# Shaping a minibinder against TnpV

The starting design is a 92-residue minibinder that lays two helices against the TnpV protein of Lachnospiraceae bacterium oral taxon 500. All structures and outcomes here come from computer modelling of the interface, not from measurement.

Target sequence: MTYKEESDELIKWYAEENRKISEKMREHPVPGLDHPLEVEVKALHQVWLKKLKELQKNTESNKITIRSLQE

Starting design: NKIKEKEKEYREKRRKMQEKLRDRKTMLLEEFRNSESSPEAFVKLFASNIENLKEMGISAEQIKKAFKEVIEEIKNDGADEDLIKKLEELLQ

Backbone model:
Amino acid sequence: MTYKEESDELIKWYAEENRKISEKMREHPVPGLDHPLEVEVKALHQVWLKKLKELQKNTESNKITIRSLQE
Amino acid sequence: NKIKEKEKEYREKRRKMQEKLRDRKTMLLEEFRNSESSPEAFVKLFASNIENLKEMGISAEQIKKAFKEVIEEIKNDGADEDLIKKLEELLQ
């Protein structure tokens, strides 16, 4: 699976998980700006970034190889 | 001192709102810069962030103002015109 395909799958997963959190917020409305589920939104974002950085490490190794072949 | 307590609560609420908007703008820019392979997924993330903020009680006007700034940033980054149009439609 290519970087684009893996990144696309990861983004789709992330978008769906965000939608689920929004649905939970709607099911459990809280007055004001301090919805307890916001911490889950921020945590999900950090998990996504961590997963993406791991994917980029693999692709970075592949990018370095490509640059070497171009010389 | 009731009046001063209300003013303090109002300023705190405004500060929290601006912080949440700033955090979401940062998150969206990171999402854009890392979603180069799927503009459709970014549109969904943009819409999802709008929904999150609405569910937290942030007004559509405040979301629009903040997220127009995101659109300008990604325009400067060279985002496709079709993507820009779709994002602007979400802010209508």

The binder's first helix runs from the target's Leu33 and Asp34 loop, past Glu38 and Lys42, to His45 and Trp48. A connecting loop meets the target near Ile11, and the second helix returns along its Tyr14, Ser22 and Met25. Every swap is in the binder, and each trial builds on, and is compared with, the best design so far.

## The two helices and their loops

What follows from p.Met27Tyr + p.Glu55Asp? The binder's Met27 rests on target His45, while Glu55 lies against target Met25 and forms a salt bridge with Arg26. Predicted binding is weaker. The variant has no reliable placement, so neither the bulkier ring nor the shorter acid can be singled out.

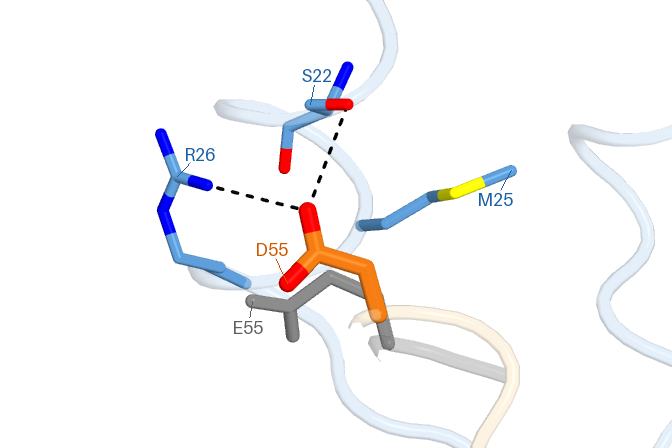
The site of p.Glu55Asp beside target Ser22, Met25 and Arg26, with the old side chain gray, the new one orange and target residues blue. The close-ups each come from a single predicted structure, whose polar contacts are dashed; a bond that most other predictions lack is treated as absent in the text.

How does p.Lys16Ile + p.Asn52His fare? Binder Lys16 pairs with target Asp34, and binder Asn52 hydrogen-bonds to target Ser22. Predicted affinity decreases sharply, and the pose is uncertain. Isoleucine offers the aspartate no polar partner, and histidine may be too bulky for its site, but both explanations are inferences.

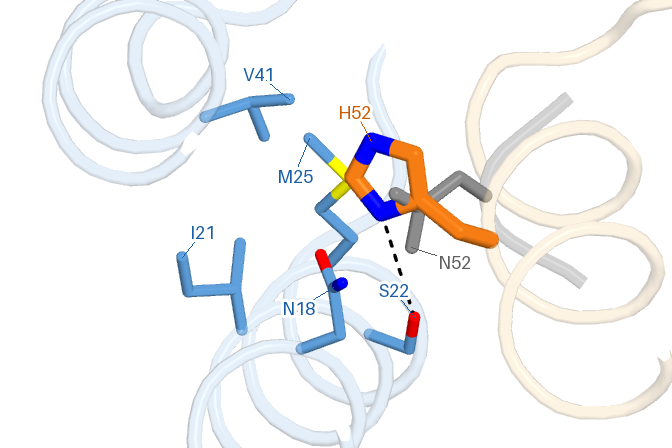
The p.Asn52His swap near target Asn18, Ser22 and Met25.

What about p.Lys16Tyr + p.Met27Leu? These replace the binder residues touching target Asp34 and His45, respectively. The pair is predicted to be very damaging. With no dependable pose, one can only suggest that a large neutral ring suits the aspartate poorly, or that branched leucine cannot lie as flexible methionine does.

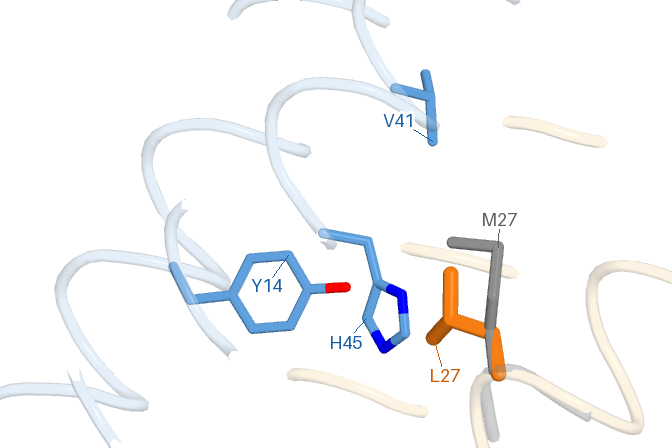
The p.Met27Leu swap with target Tyr14, Val41 and His45.

Is there room for p.Ser35Arg + p.Ile58Phe? Both are binder loop positions, with Ser35 against target Ile11 and Ile58 against target Leu33. Predicted binding is greatly reduced, and the model cannot place the variant with confidence. Each swap adds bulk, so crowding is a plausible cause.

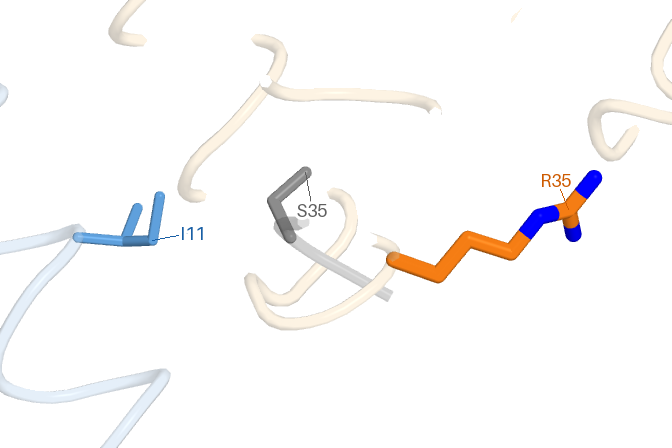
The p.Ser35Arg swap near target Ile11, with the variant overlaid on the earlier design's pose.

## Around the target's Glu38

What does p.Lys20Glu + p.Met56Glu do? Binder Lys20 forms a salt bridge with target Glu38, touches Leu33 and hydrogen-bonds to its backbone. Binder Met56 sits against target Met25 and Glu38. The change is computed to be highly unfavorable. No trustworthy pose emerges, but placing two acids beside a target glutamate would be expected to cause repulsion.

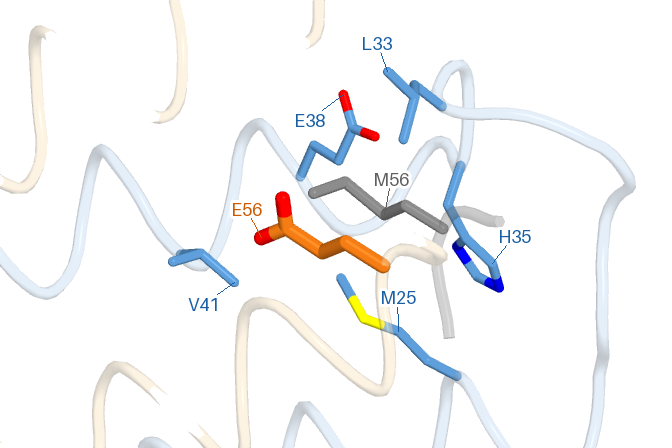
The p.Met56Glu swap among target Met25, Leu33 and Glu38.

And p.Lys20Tyr + p.Asp23Gln? Binder Lys20 pairs with target Glu38, and binder Asp23 with target Lys42. Predicted affinity decreases. The pose is again unsettled, though neutral side chains cannot keep either salt bridge, which may account for the loss.

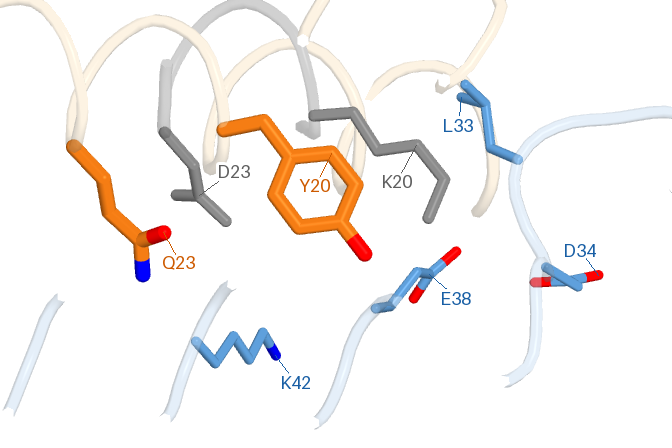
The swaps p.Lys20Tyr + p.Asp23Gln with target Leu33, Asp34, Glu38 and Lys42.

## The Trp48 end and the far side of the interface

Where does p.Asn34Glu + p.Glu55Asn lead? Binder Asn34 leans on target Trp48 and Leu52, while binder Glu55 touches target Met25 and pairs with Arg26. Predicted binding is improved, and both swaps carry forward. Glu34 keeps the same neighbors, and Asn55 keeps Met25 but gives up the salt bridge, which therefore seems dispensable. Binder Arg24 takes over from Lys20 as the partner of target Glu38. These shifts do not clearly explain the gain.

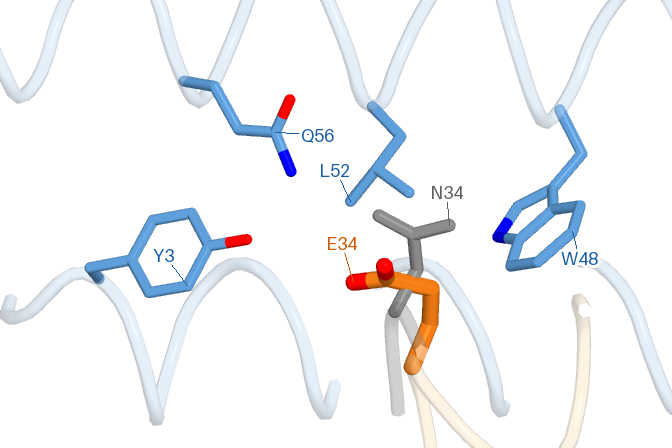
The p.Asn34Glu swap near target Tyr3, Trp48 and Leu52.

What comes of p.Arg24His + p.Glu31Ala? Binder Arg24 now pairs with target Glu38, and binder Glu31 hydrogen-bonds to target Tyr14 while lying against it and Trp48. Predicted affinity increases greatly, making this the best design so far. His24 only grazes the target, Ala31 rests on Trp48, and binder Lys20 bridges both Asp34 and Glu38 of the target. Removing an acid from aromatic surroundings may spare the cost of shedding its water, and removing arginine may free Glu38 for Lys20. Either could contribute.

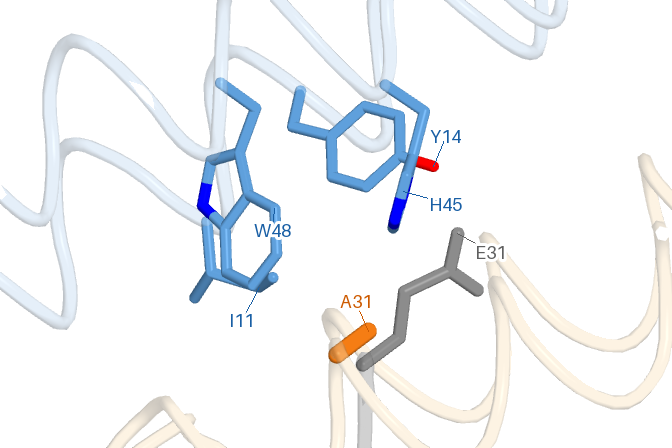
The p.Glu31Ala swap among target Ile11, Tyr14, His45 and Trp48.

## The Leu33 loop and the Tyr14 patch

How does the interface respond to p.Lys16His + p.Leu45Ile? Binder Lys16 pairs with target Asp34, and binder Leu45 covers target Ile11, Tyr14, Ala15 and Asn18. Predicted binding is essentially unchanged, so the swaps are not kept. His16 hydrogen-bonds to Asp34 and touches Leu33, while Ile45 retains the hydrophobic contacts but misses Asn18. Each seems to preserve enough of its predecessor's role.

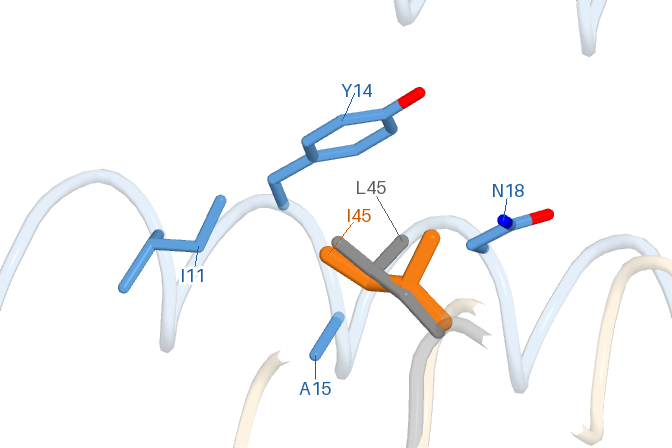
The p.Leu45Ile swap facing target Ile11, Tyr14, Ala15 and Asn18.

What is the effect of p.Lys13Ala + p.Lys20Tyr? Binder Lys13 just brushes target Leu33, whereas Lys20 contacts Leu33 and pairs with both Asp34 and Glu38. Predicted binding is weaker. Ala13 stays marginal. Tyr20 keeps the Leu33 contacts, reaches target Lys42 and hydrogen-bonds to Asp34, but forms no salt bridges. Lost charge is the likely cause, consistent with the earlier replacements of Lys20.

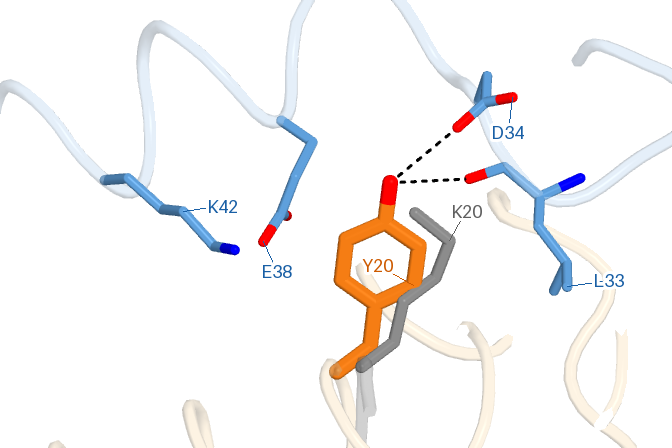
The p.Lys20Tyr swap with target Leu33, Asp34, Glu38 and Lys42.

What happens with p.Glu36His + p.Leu45Ala? Binder Glu36 touches target Tyr3 and makes a backbone hydrogen bond with Ser7, while Leu45 covers the patch around target Tyr14. Predicted binding is far weaker. His36 scarcely reaches Tyr3, and Ala45 retains only Tyr14. Since isoleucine was tolerated, position 45 probably needs hydrophobic bulk, although the loop swap may share the blame.

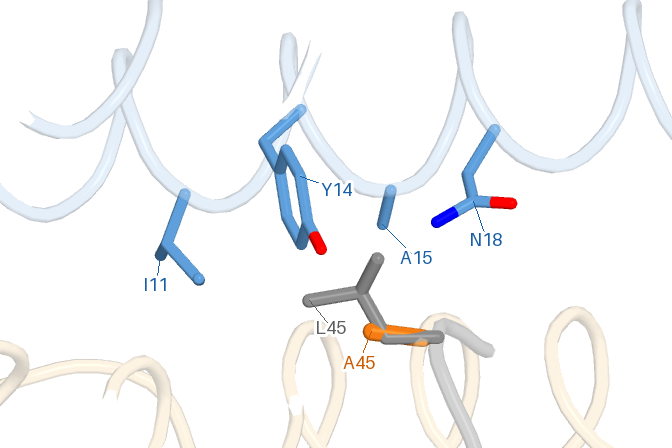
The p.Leu45Ala swap opposite target Ile11, Tyr14, Ala15 and Asn18.

## The connecting loop and its flanks

How is p.Glu30Val + p.Ser35Tyr received? Binder Glu30 hydrogen-bonds to target His45, and binder Ser35 to target Ser7. The pair is computed to be unfavorable. Val30 now lies on target Trp48 and Tyr35 on Ile11, but both hydrogen bonds disappear, as does the salt bridge from binder Asp23 to target Lys42. The added packing apparently fails to repay those losses.

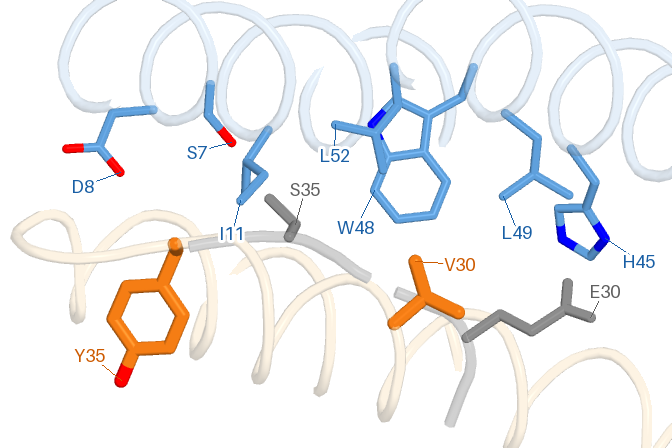
The swaps p.Glu30Val + p.Ser35Tyr near target Ser7, Ile11, His45 and Trp48.

What of p.Ser38Leu + p.Lys44Asn? Binder Ser38 hydrogen-bonds to target Asp8. Binder Lys44 touches target Ala15 and pairs with Glu16, but also sits against positively charged Arg19. The swaps are predicted to be tolerated, with no clear gain, and are left behind. Leu38 contacts Asp8 and Ile11, while Asn44 largely withdraws. New packing and relief from repulsion may balance the lost polar bonds.

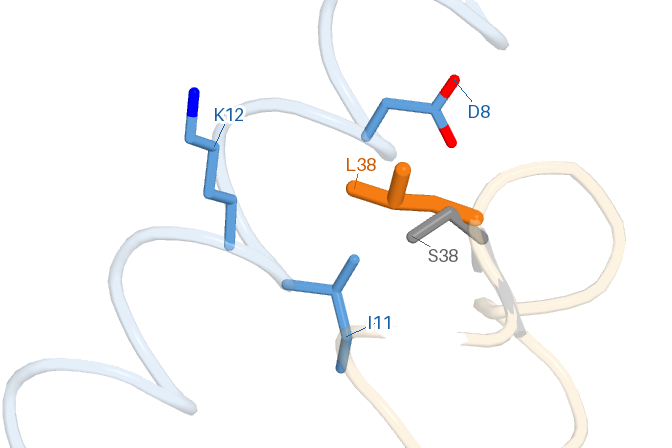
The p.Ser38Leu swap beside target Asp8, Ile11 and Lys12.

## From Ser22 to the Gly32 loop

What results from p.His24Arg + p.Asn52Ser? Binder His24 only skims target Glu38 and Val41. Binder Asn52 hydrogen-bonds to target Asn18 and Ser22 and fits against Ser22 and Met25. Predicted binding is reduced. Arg24 reclaims Glu38 as binder Lys20 loses it, and Ser52 keeps only a backbone hydrogen bond with Ser22. Competition for the glutamate and poorer filling at position 52 are both plausible causes.

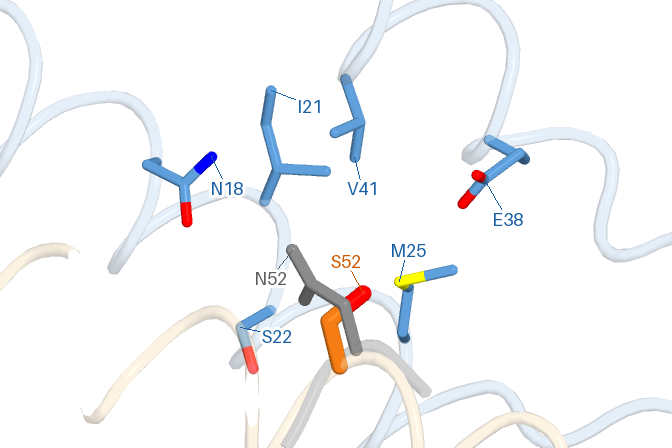
The p.Asn52Ser swap near target Asn18, Ser22 and Met25.

How does p.Lys13Arg + p.Gly57Asn turn out? Binder Lys13 and Gly57 each make only glancing contact with target Leu33. The pair is predicted to be advantageous and is carried forward. Arg13 settles against Leu33, joined by binder Lys16 and Met17. Asn57 touches target Gly32 and hydrogen-bonds to the backbones of Val30 and Gly32. Loops often leave backbone groups free for an amide to engage, so a closer grip here probably explains the gain, though the swaps' shares are unknown.

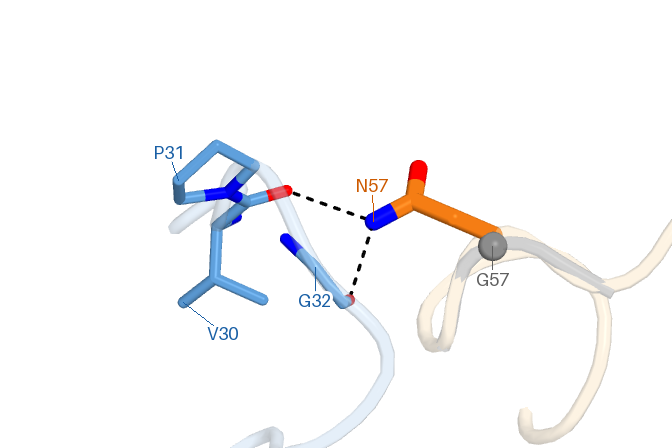
The p.Gly57Asn swap beside target Val30, Pro31 and Gly32.

Does p.Asn52Val + p.Lys65Ile matter? Binder Asn52 hydrogen-bonds to target Asn18 and Ser22 and touches Met25, while Lys65, in the binder's third helix, has no lasting target contact. Predicted affinity is about the same, and neither swap is retained. Ile65 also stays out of contact. Val52 trades the hydrogen bonds for packing against target Ser22, Met25 and Val41. Taken with the histidine and serine trials, this suggests that size matters more than polarity here.

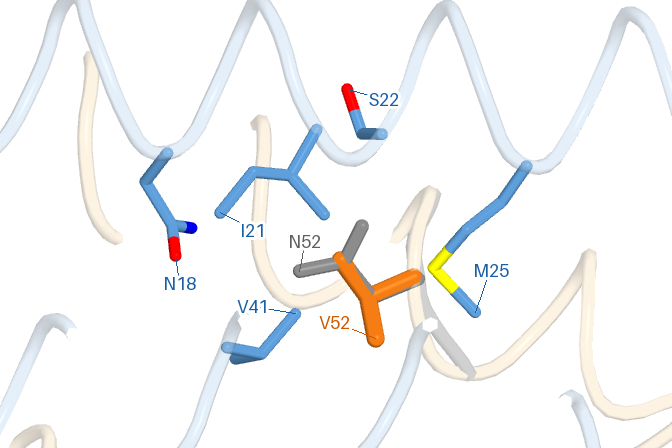
The p.Asn52Val swap among target Ser22, Met25 and Val41.

What does p.Ser38Asn + p.Asn57Arg bring? Binder Ser38 has a backbone hydrogen bond with target Asp8, and Asn57 holds the backbone of target Val30 and Gly32. Predicted binding is about level, so the best design so far stands. Asn38 bonds to Asp8 and touches Ile11. Arg57 keeps the Val30 bond and lies along Pro31 and Gly32, while binder Lys16 and Met17 slip off Leu33. The gains and losses seem to cancel.

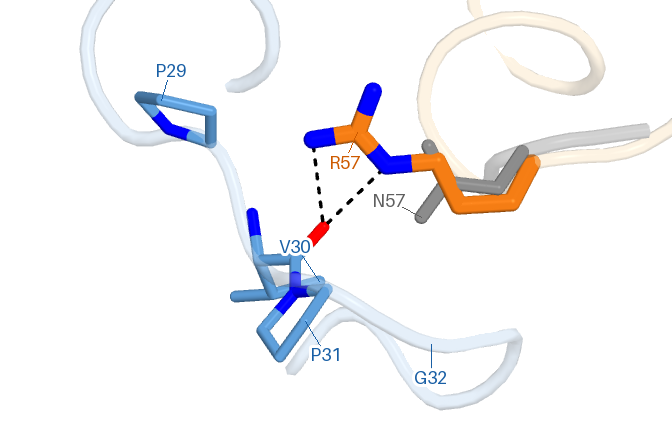
The p.Asn57Arg swap along target Pro29, Val30, Pro31 and Gly32.

## What TnpV asks of a binder

The best design overall carries p.Lys13Arg + p.Arg24His + p.Glu31Ala + p.Asn34Glu + p.Glu55Asn + p.Gly57Asn. Its interface is modelled with confidence, and its predicted binding is far stronger than that of the start.

Final design: NKIKEKEKEYRERRRKMQEKLRDHKTMLLEAFRESESSPEAFVKLFASNIENLKNMNISAEQIKKAFKEVIEEIKNDGADEDLIKKLEELLQ

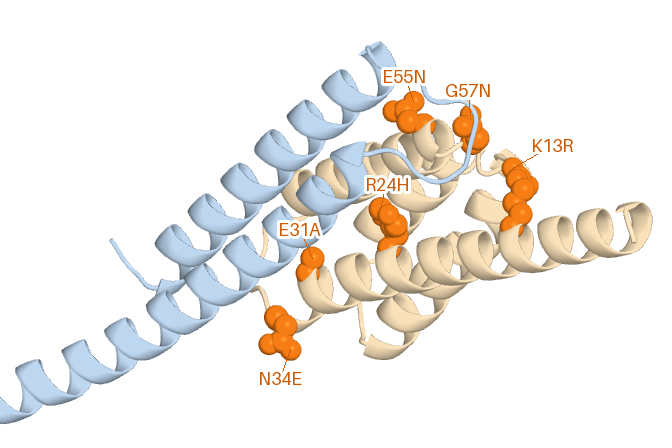
The final complex, with the target pale blue, the binder pale orange and side chains that differ from the start as orange spheres.

Because swaps came in pairs, preferences at single positions remain inferences. The predictions favor lysine at binder position 20, facing target Asp34 and Glu38, with a hydrogen-bond donor such as lysine or histidine at 16 and no competing arginine at 24. They favor enclosing the target's Leu33 loop with binder Arg13, Met17 and Ile58, plus asparagine or arginine at 57 to engage its backbone.

On the target's helices, the preferred designs place leucine or isoleucine at binder position 45 over Tyr14, small alanine at 31 against Trp48, and asparagine or valine at 52 near Ser22. They keep binder Asp23 and Glu30 opposite target Lys42 and His45, methionines at 27 and 56, and serine at 35. Binder positions 38 and 44 appear more permissive, and 55 needs no salt bridge.

The predictions argue against acids facing target Glu38, losing the positive charge at binder position 20, shrinking the side chain at 45, and putting bulky residues at 35.